# Reshaping a nanobody against a DUF7683 domain

A phenylalanine, set in a loop just after an aspartate and a glutamate, was the most distinctive residue of the site. The target was a DUF7683 domain-containing protein from an Alphaproteobacteria bacterium, possibly one domain of a longer chain, and the binder was a 119-residue nanobody. Nothing was measured: structures and outcomes alike came from computational prediction.

Target sequence: MVEIERYIAVFNRDGFGDEFLVQELPLPDIPLLELQKLFSIAGDNPMYDCYPITIANVSFFKKWVDQEFNFERYEYFLECSAKS

Starting nanobody: QVQLVESGGGLVQPGGSLRLSCAASGSGRRLRTAGWYRQAPGEQRESVASMTPGGTQIYADSVKGRFTISRDNAKNTVALQMNSLKPEDTAVYYCHAKVKVGPYISDYWGQGTQVTVSS

Predicted structure:
Amino acid sequence: MVEIERYIAVFNRDGFGDEFLVQELPLPDIPLLELQKLFSIAGDNPMYDCYPITIANVSFFKKWVDQEFNFERYEYFLECSAKS
Amino acid sequence: QVQLVESGGGLVQPGGSLRLSCAASGSGRRLRTAGWYRQAPGEQRESVASMTPGGTQIYADSVKGRFTISRDNAKNTVALQMNSLKPEDTAVYYCHAKVKVGPYISDYWGQGTQVTVSS
């Protein structure tokens, strides 16, 4: 079991710059069950991969971040990193 | 899988300039920190310059003001502009990246390119 920190990774959409990470937006500890439910992920999956944040699910993330989302310019992914 | 491909090394006179380039094949979205290390014969490999995901540039004291690291926004490349080169800059220069694989960050290295500064 790995202790992790979750965040929103922000990337340029195709045609708006390079593929490199633009920014990370930290997230608080969101219950894993809520994320699994949001993305239709099985209960035994710890969600260590990246998951697209889109117009269809962005309202969930607006509860946790005070961030203007611009899907015409950027792509957003739920990601995590192992703590230290 | 990310592969790092270096170019731009060579032989140059003291006071001259070289530009190293590192192309990251695969997904650039997994790159976090990218930069350059160097190793002279009989020495430990040392960091030369790096760039964090937000674009912060970090340099070794011995190269500040002479070397500039940059990213090419139209290509997934990291470049090192080396000006006012000195014989002590002679080394094999390695492209380095920290790459996200799941929740982990791993180090990836290029094959190295020789830079020789000699009269």

Numbering ran sequentially along each chain, not by an antibody scheme. In the starting model, the loop phenylalanine, target Phe20, lay against binder Leu31 and Arg71. From the binder's first binding loop, CDR1, Arg29 and Arg32 paired with target Glu75 and Glu79, respectively. CDR2 touched target Leu21, and CDR3 ran beside the target strand from Glu79 to Ala82.

Each step made replacements in the baseline, the best binder design up to that point, and was judged against it.

## 1. Gly28Ile + Gly102Phe

Predicted binding by the Gly28Ile + Gly102Phe variant trailed that of the baseline. Binder Gly28 in CDR1 had made no steady contact, while Gly102 in CDR3 had grazed target Tyr48 and Cys80. The variant could not be placed reliably on the target. Added bulk or lost glycine flexibility may have hurt, but neither replacement could be blamed alone.

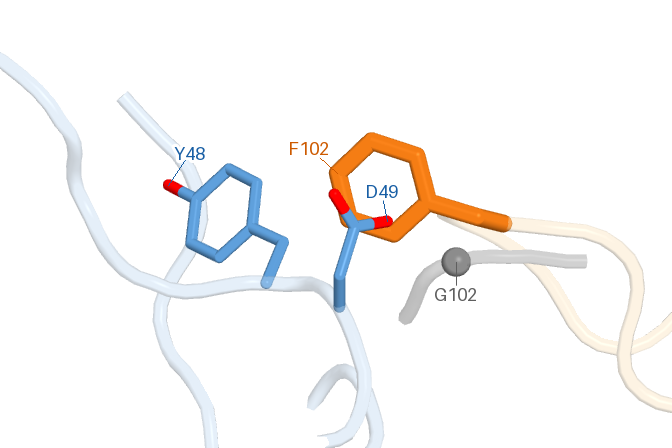
Gly102Phe is overlaid on the earlier pose, with the old residue in gray, the new in orange, and target Tyr48 and Asp49 in blue. The close-ups each come from a single predicted structure, whose polar contacts are dashed; the text follows the consensus of the predictions, so the two can differ.

## 2. Gly54Ile

Gly54Ile was flagged for a predicted loss of affinity. Binder Gly54 in CDR2 had no lasting partner on the target, and the variant's pose was uncertain, so contacts did not explain the loss. The loop may have needed a backbone shape that glycine adopts most easily.

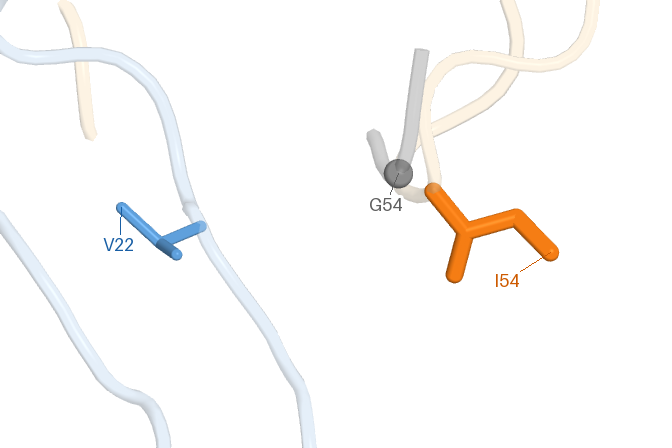
Gly54Ile is overlaid on the earlier pose near target Val22.

## 3. Gly102Ser

Next to the baseline, the Gly102Ser variant was predicted to bind worse. The binder's glycine had brushed target Tyr48 and Cys80, whereas serine gave no dependable complex. That even a small side chain was unfavorable suggested tight space or a demanding turn in CDR3. The starting design remained the baseline.

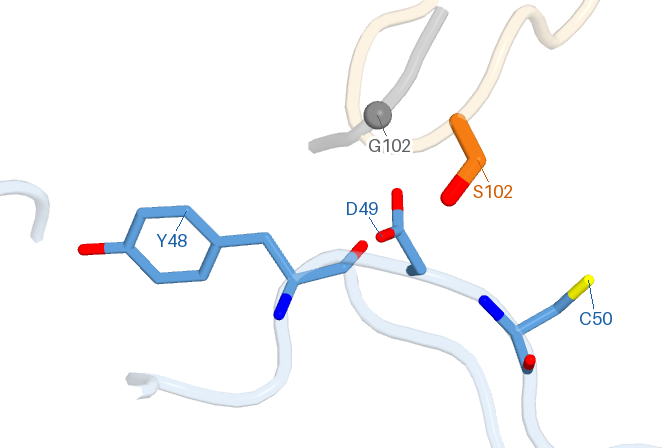
Gly102Ser is overlaid on the earlier pose beside target Tyr48, Asp49 and Cys50.

## 4. Leu31Val + Pro103Leu

The Leu31Val + Pro103Leu replacements greatly boosted predicted affinity, and both entered the baseline. In CDR1, valine rested on target Phe20 as leucine had. In CDR3, Leu103 kept proline's contacts with target Tyr48 and Ser81 and its backbone hydrogen bond to Ala82, while also reaching target Ile4 and Cys80.

Elsewhere, binder Arg29 gained a hydrogen bond to the backbone of target Asn12, and binder Lys100 stopped packing against target Glu79. A better fit around the phenylalanine or wider nonpolar contact from CDR3 could have accounted for the gain, but this step did not separate them.

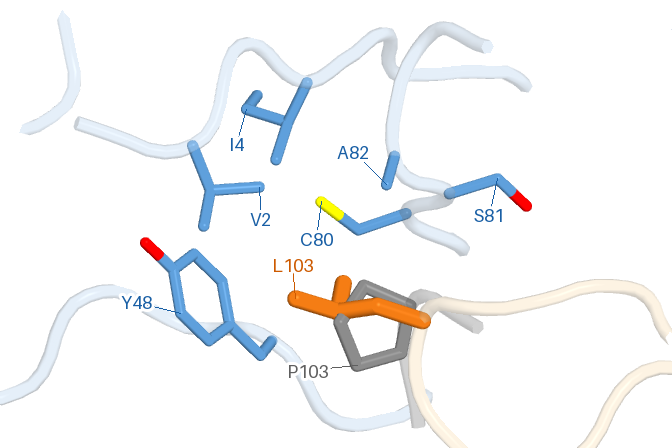
Pro103Leu is shown among target Ile4, Tyr48, Cys80, Ser81 and Ala82.

## 5. Arg32Asn

Applied to the baseline, Arg32Asn strongly disfavored modelled binding. Binder Arg32 had leaned on target Leu21 and formed salt bridges with Glu24 and Glu79. No trustworthy pose emerged with asparagine, which is shorter and uncharged and probably could not serve this acidic patch.

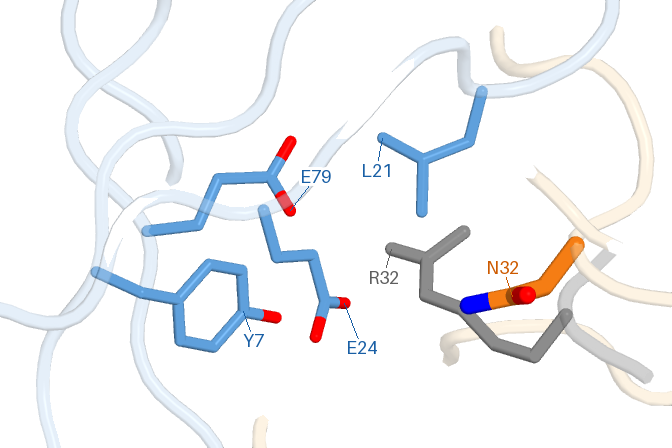
Arg32Asn is shown with target Tyr7, Leu21, Glu24 and Glu79.

## 6. Gly54Leu + Leu103Trp

Predicted binding by the Gly54Leu + Leu103Trp variant fell far behind the baseline. Binder Gly54 had only skimmed target Val22, while Leu103 had nestled among target Ile4, Tyr48, Cys80 and Ser81. The variant's placement was unresolved. Tryptophan may have been too large, but replacing Gly54 had already been costly by itself in step 2.

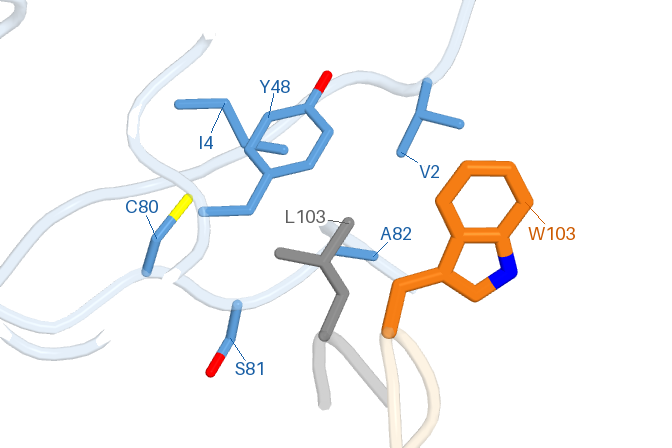
Leu103Trp is overlaid on the earlier pose among target Ile4, Tyr48, Cys80 and Ser81.

## 7. Ser27Tyr + Arg29Lys

Ser27Tyr + Arg29Lys was flagged for a large predicted loss of affinity. Binder Ser27 had made only glancing contact with target Glu19. Binder Arg29 had lain on target Phe11, hydrogen-bonded to the Asn12 backbone and paired with Glu75. The variant yielded no reliable complex. Lysine kept the charge but lacked arginine's flat guanidinium group, a plausible cause, although the bulky tyrosine may have contributed.

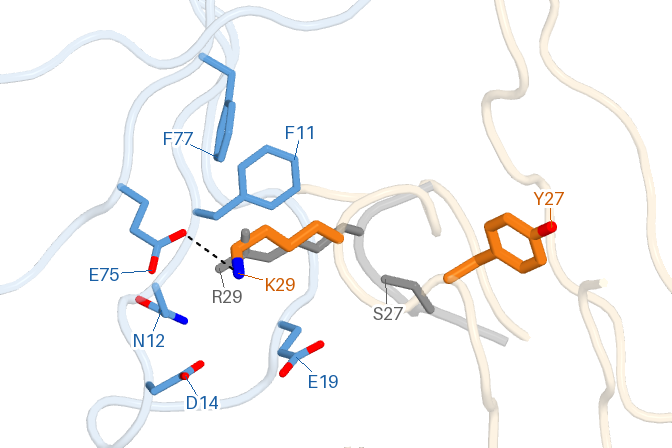
Ser27Tyr + Arg29Lys is shown with target Phe11, Asn12, Glu19 and Glu75.

## 8. Gly54Ser + Leu103Ala

Compared with the baseline, the Gly54Ser + Leu103Ala variant was predicted to bind far worse. Its pose was too uncertain to interpret. Alanine would be expected to give up much of leucine's reach toward target Ile4, Tyr48 and Cys80, but the loss of the binder's glycine near target Val22 again confounded the reading.

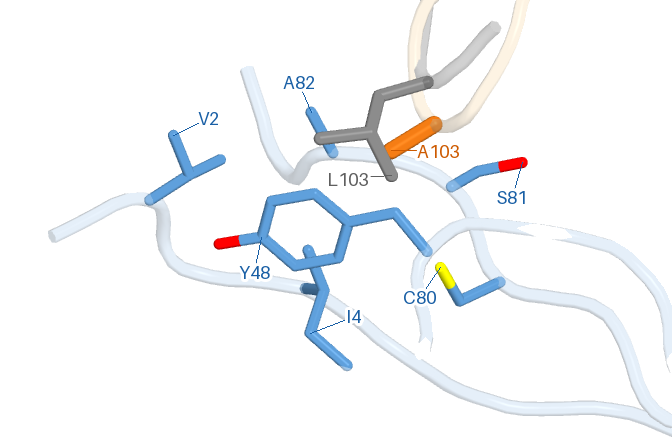
Leu103Ala is shown with target Ile4, Tyr48, Cys80 and Ser81.

## 9. Arg29Leu

The Arg29Leu replacement severely compromised predicted affinity. Arginine's contacts with target Phe11, Asn12 and Glu75 gave way to a complex with no settled arrangement. Leucine could in principle cover an aromatic ring, but its side chain offers neither charge nor hydrogen bonds. This single replacement suggested that nonpolar contact was not enough here.

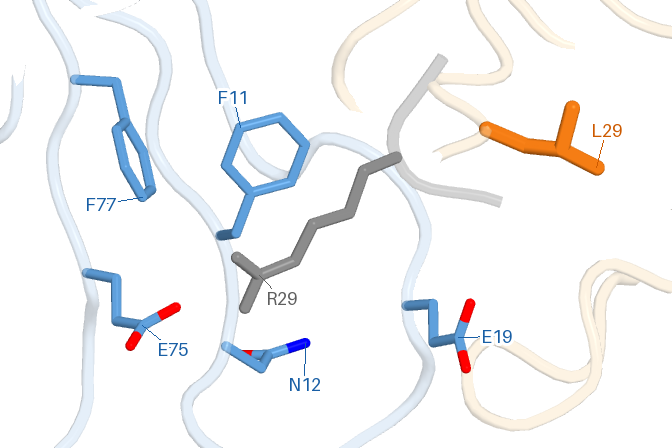
Arg29Leu is overlaid on the earlier pose near target Phe11, Asn12, Glu75 and Phe77.

## 10. Gly28Val

Applied to the baseline, Gly28Val favored predicted binding and was carried forward with Val31 and Leu103. The binder's glycine had offered a backbone hydrogen bond to target Glu19, whereas valine packed against both Glu19 and Phe20. Binder Arg30 also gained a salt bridge to target Glu79, and framework Val78 met target Phe20. The small branched side chain seemed to help enclose the aromatic ring, and here the credit belonged to one replacement.

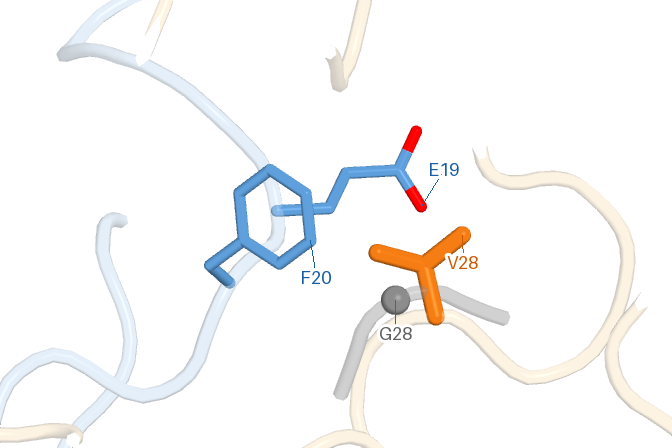
Gly28Val is shown beside target Glu19 and Phe20.

## 11. Arg29His + Pro53Ser

Computed binding by the Arg29His + Pro53Ser variant trailed the baseline by a wide margin. Histidine still touched target Phe11, and serine still touched target Leu21, but the salt bridge to target Glu75 disappeared. Binder Arg30, Asn76 and Val78 also lost interactions with target Glu79, Glu19 and Phe20, respectively. A shorter, mostly neutral histidine was a likely cause, though loss of the rigid CDR2 proline could not be excluded.

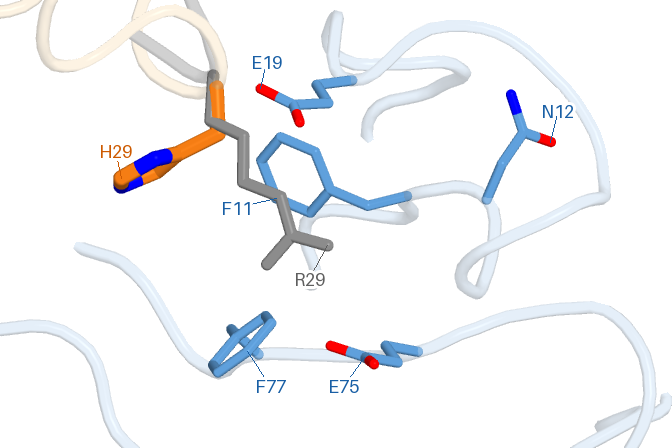
Arg29His is shown with target Phe11, Asn12, Glu75 and Phe77.

## 12. Val101Ser + Leu103Pro

Val101Ser + Leu103Pro registered as roughly neutral for predicted affinity, and the baseline was kept. Binder position 101 had no steady contact in either form. Proline gave up target Ile4 and Cys80 but packed against Tyr48, Ser81 and Ala82 and kept the backbone bond to Ala82. Binder Tyr104 picked up target Val2, while binder Arg30 lost its salt bridge and Lys100 its bond to target Ser81.

The tolerated return to proline hinted that Leu31Val had mattered in step 4, although the surrounding sequence now differed.

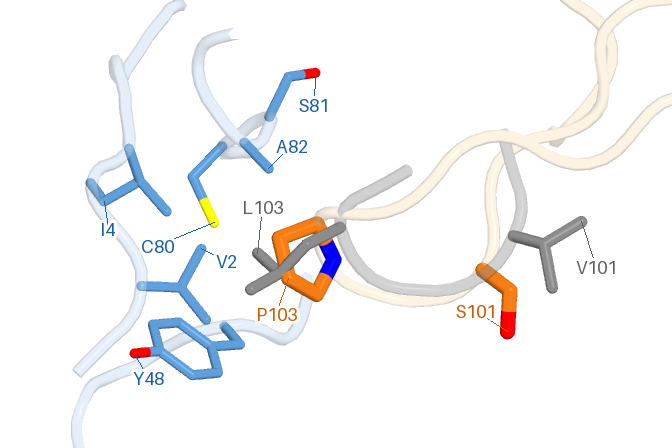
Val101Ser + Leu103Pro is shown with target Val2, Ile4, Tyr48, Cys80, Ser81 and Ala82.

## 13. Val31Tyr + Leu103Phe

Next to the baseline, the Val31Tyr + Leu103Phe variant was expected to bind much worse. Tyrosine still met target Phe20, and phenylalanine retained leucine's contacts while adding packing against target Val2 and Ala82. Binder Lys100 lost its hydrogen bond to target Ser81, but the contacts hardly explained so large a drop. Either aromatic ring may have fitted poorly despite touching the target.

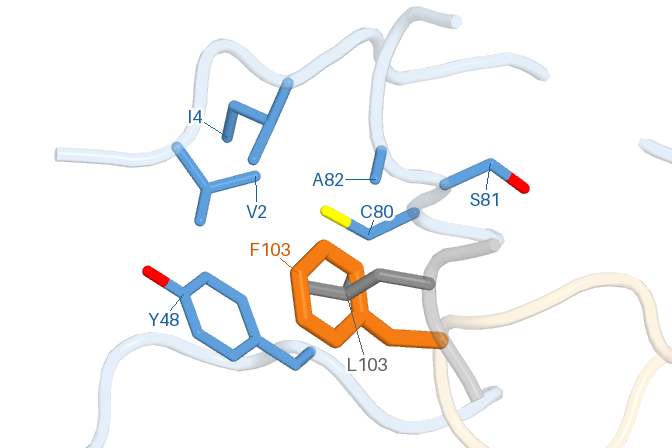
Leu103Phe is shown among target Val2, Ile4, Tyr48, Cys80, Ser81 and Ala82.

## 14. Lys100Gly + Leu103Met

The Lys100Gly + Leu103Met replacements sharply reduced predicted affinity. Binder Lys100 had hydrogen-bonded to target Ser81 and the Cys80 backbone, whereas glycine merely grazed target Phe11. Methionine lay against target Asp49, away from leucine's former partners.

The pose shifted: binder Val28 left target Glu19 and Phe20, and binder Arg30 took Arg29's place on target Phe11, also engaging Glu19 and Glu75. The lysine's bonds may have helped hold CDR3 in register, but its role was not isolated.

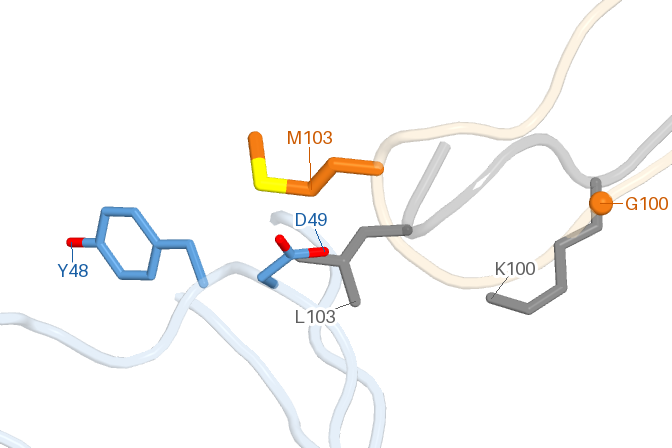
Lys100Gly + Leu103Met is shown near target Tyr48 and Asp49, with the old binder overlaid on the new pose.

## 15. Val28Leu + Tyr104Pro

Applied to the baseline, Val28Leu + Tyr104Pro heavily disfavored computed binding. Valine had packed against target Glu19 and Phe20, but leucine scarcely reached Glu19. Proline lost tyrosine's contact with target Ala82. Binder Arg29 came off target Phe11, while binder Arg30 traded target Glu79 for Phe11, Phe77 and the Glu19 backbone. The longer leucine may have displaced CDR1, or proline may have distorted CDR3.

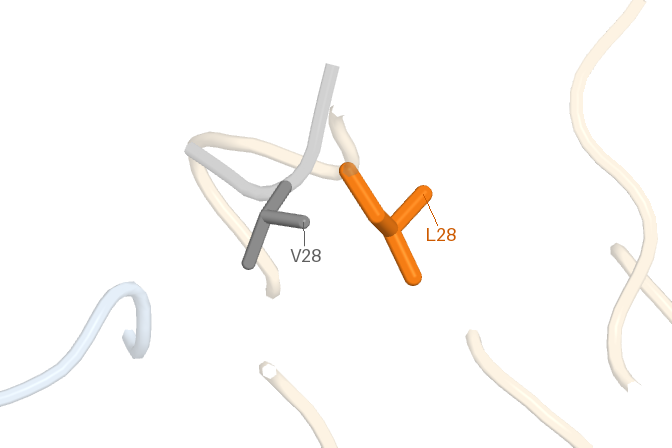
Val28Leu is shown with the old binder overlaid on the new pose and no target residue near enough to draw.

## 16. Arg29Ser

Predicted binding by the Arg29Ser variant lagged far behind the baseline. Arginine had linked target Phe11 and Glu75, and the serine variant found no convincing placement. A small polar residue thus failed to substitute, as nonpolar leucine had, consistent with a need for both reach and charge.

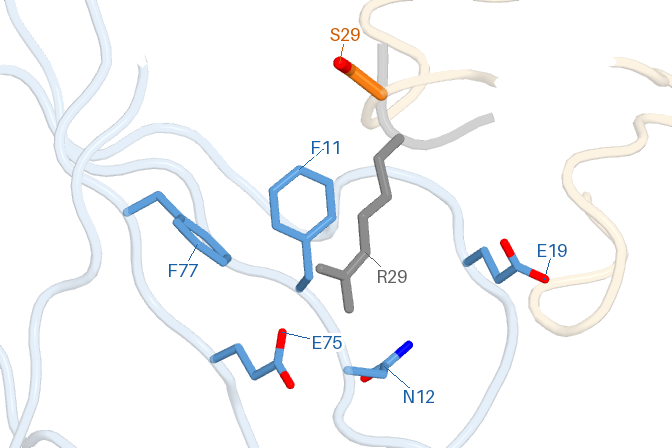
Arg29Ser is overlaid on the earlier pose near target Phe11, Asn12, Glu75 and Phe77.

## 17. Arg29Lys + Arg32Thr

Arg29Lys + Arg32Thr was flagged for a steep fall in predicted affinity. The binder's arginines had engaged target Phe11 and Glu75 from position 29, and target Leu21, Glu24 and Glu79 from position 32. The new complex was poorly defined. Given step 5, removing Arg32 might have sufficed, so lysine at position 29 still lacked a clean test.

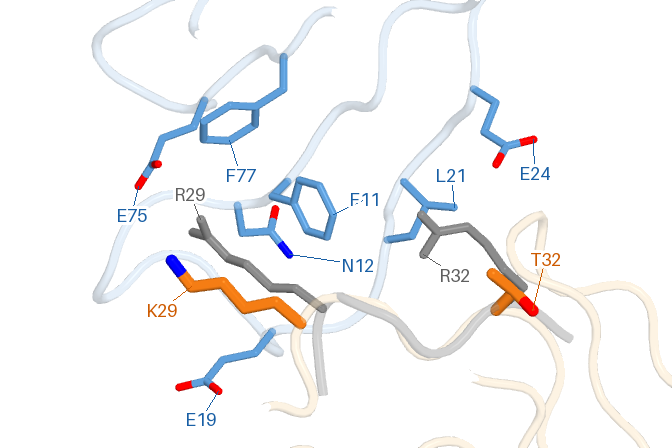
Arg29Lys + Arg32Thr is shown with target Phe11, Leu21, Glu24 and Glu75.

## 18. Val31Leu + Lys100Leu

Against the baseline, the Val31Leu + Lys100Leu variant was predicted to bind far worse. Binder Val31 had rested on target Phe20, and Lys100 had bonded to target Cys80 and Ser81. No reliable pose showed what replaced these contacts. The result fitted a preference for compact valine at 31, a need for lysine's hydrogen bonds at 100, or both.

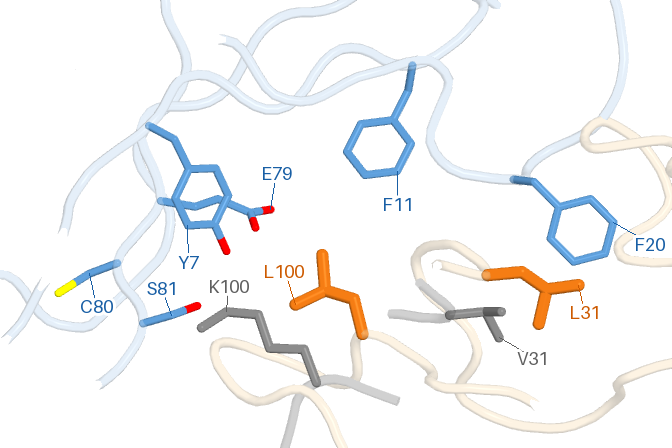
Val31Leu + Lys100Leu is overlaid on the earlier pose near target Phe20, Glu79, Cys80 and Ser81.

## 19. Ala34Ile + Leu103Ile

The Ala34Ile + Leu103Ile replacements raised predicted affinity, and both were kept. Binder Ala34 had made no stable contact, but isoleucine reached target Phe20. Binder Ile103 gave up target Ile4, retained Tyr48, Cys80 and Ser81, and added packing against Ala82 while preserving the backbone bond. Fuller nonpolar enclosure of target Phe20 was a plausible explanation, although neither replacement was tested alone.

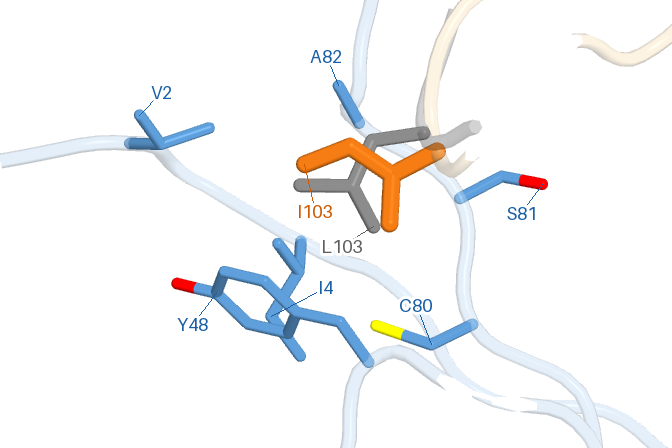
Leu103Ile is shown with target Ile4, Tyr48, Cys80, Ser81 and Ala82.

## The best design

The design from step 19 was the best overall. It carried Gly28Val + Leu31Val + Ala34Ile + Pro103Ile, had a confidently modelled interface, and was predicted to bind far better than the start.

Final nanobody: QVQLVESGGGLVQPGGSLRLSCAASGSVRRVRTIGWYRQAPGEQRESVASMTPGGTQIYADSVKGRFTISRDNAKNTVALQMNSLKPEDTAVYYCHAKVKVGIYISDYWGQGTQVTVSS

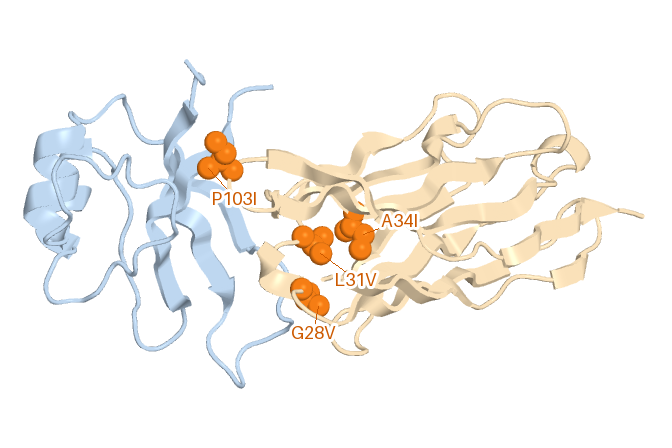
The final complex is shown with the target in pale blue, the binder in pale orange, and side chains that differ from the start as orange spheres.

## What the target wanted from a binder

The predictions favored a close-fitting nonpolar pocket around target Phe20, formed by binder Val28, Val31 and Ile34 with framework Ala24, Arg71 and Val78. Variants with residues larger than valine at 28 or 31 fared worse, though always alongside another change.

They also favored arginine at binder position 29, facing target Phe11 and Glu75, and at 32, facing target Leu21, Glu24 and Glu79. Its long side chain and charged tip appeared to suit these mixed nonpolar and acidic patches, and every variant that replaced either arginine fared far worse.

In CDR3, the favored arrangement had Lys100 hydrogen-bonding to target Cys80 and Ser81, and a medium-sized nonpolar residue at 103 lying against target Tyr48 with its backbone bonded to Ala82. Isoleucine, leucine and proline all appeared there in favorable designs.

The predictions argued against adding side chains at binder Gly54 or Gly102 and, less cleanly, against removing Lys100 or placing aromatic residues, alanine or methionine at 103. Touching more of the target did not by itself improve predicted binding.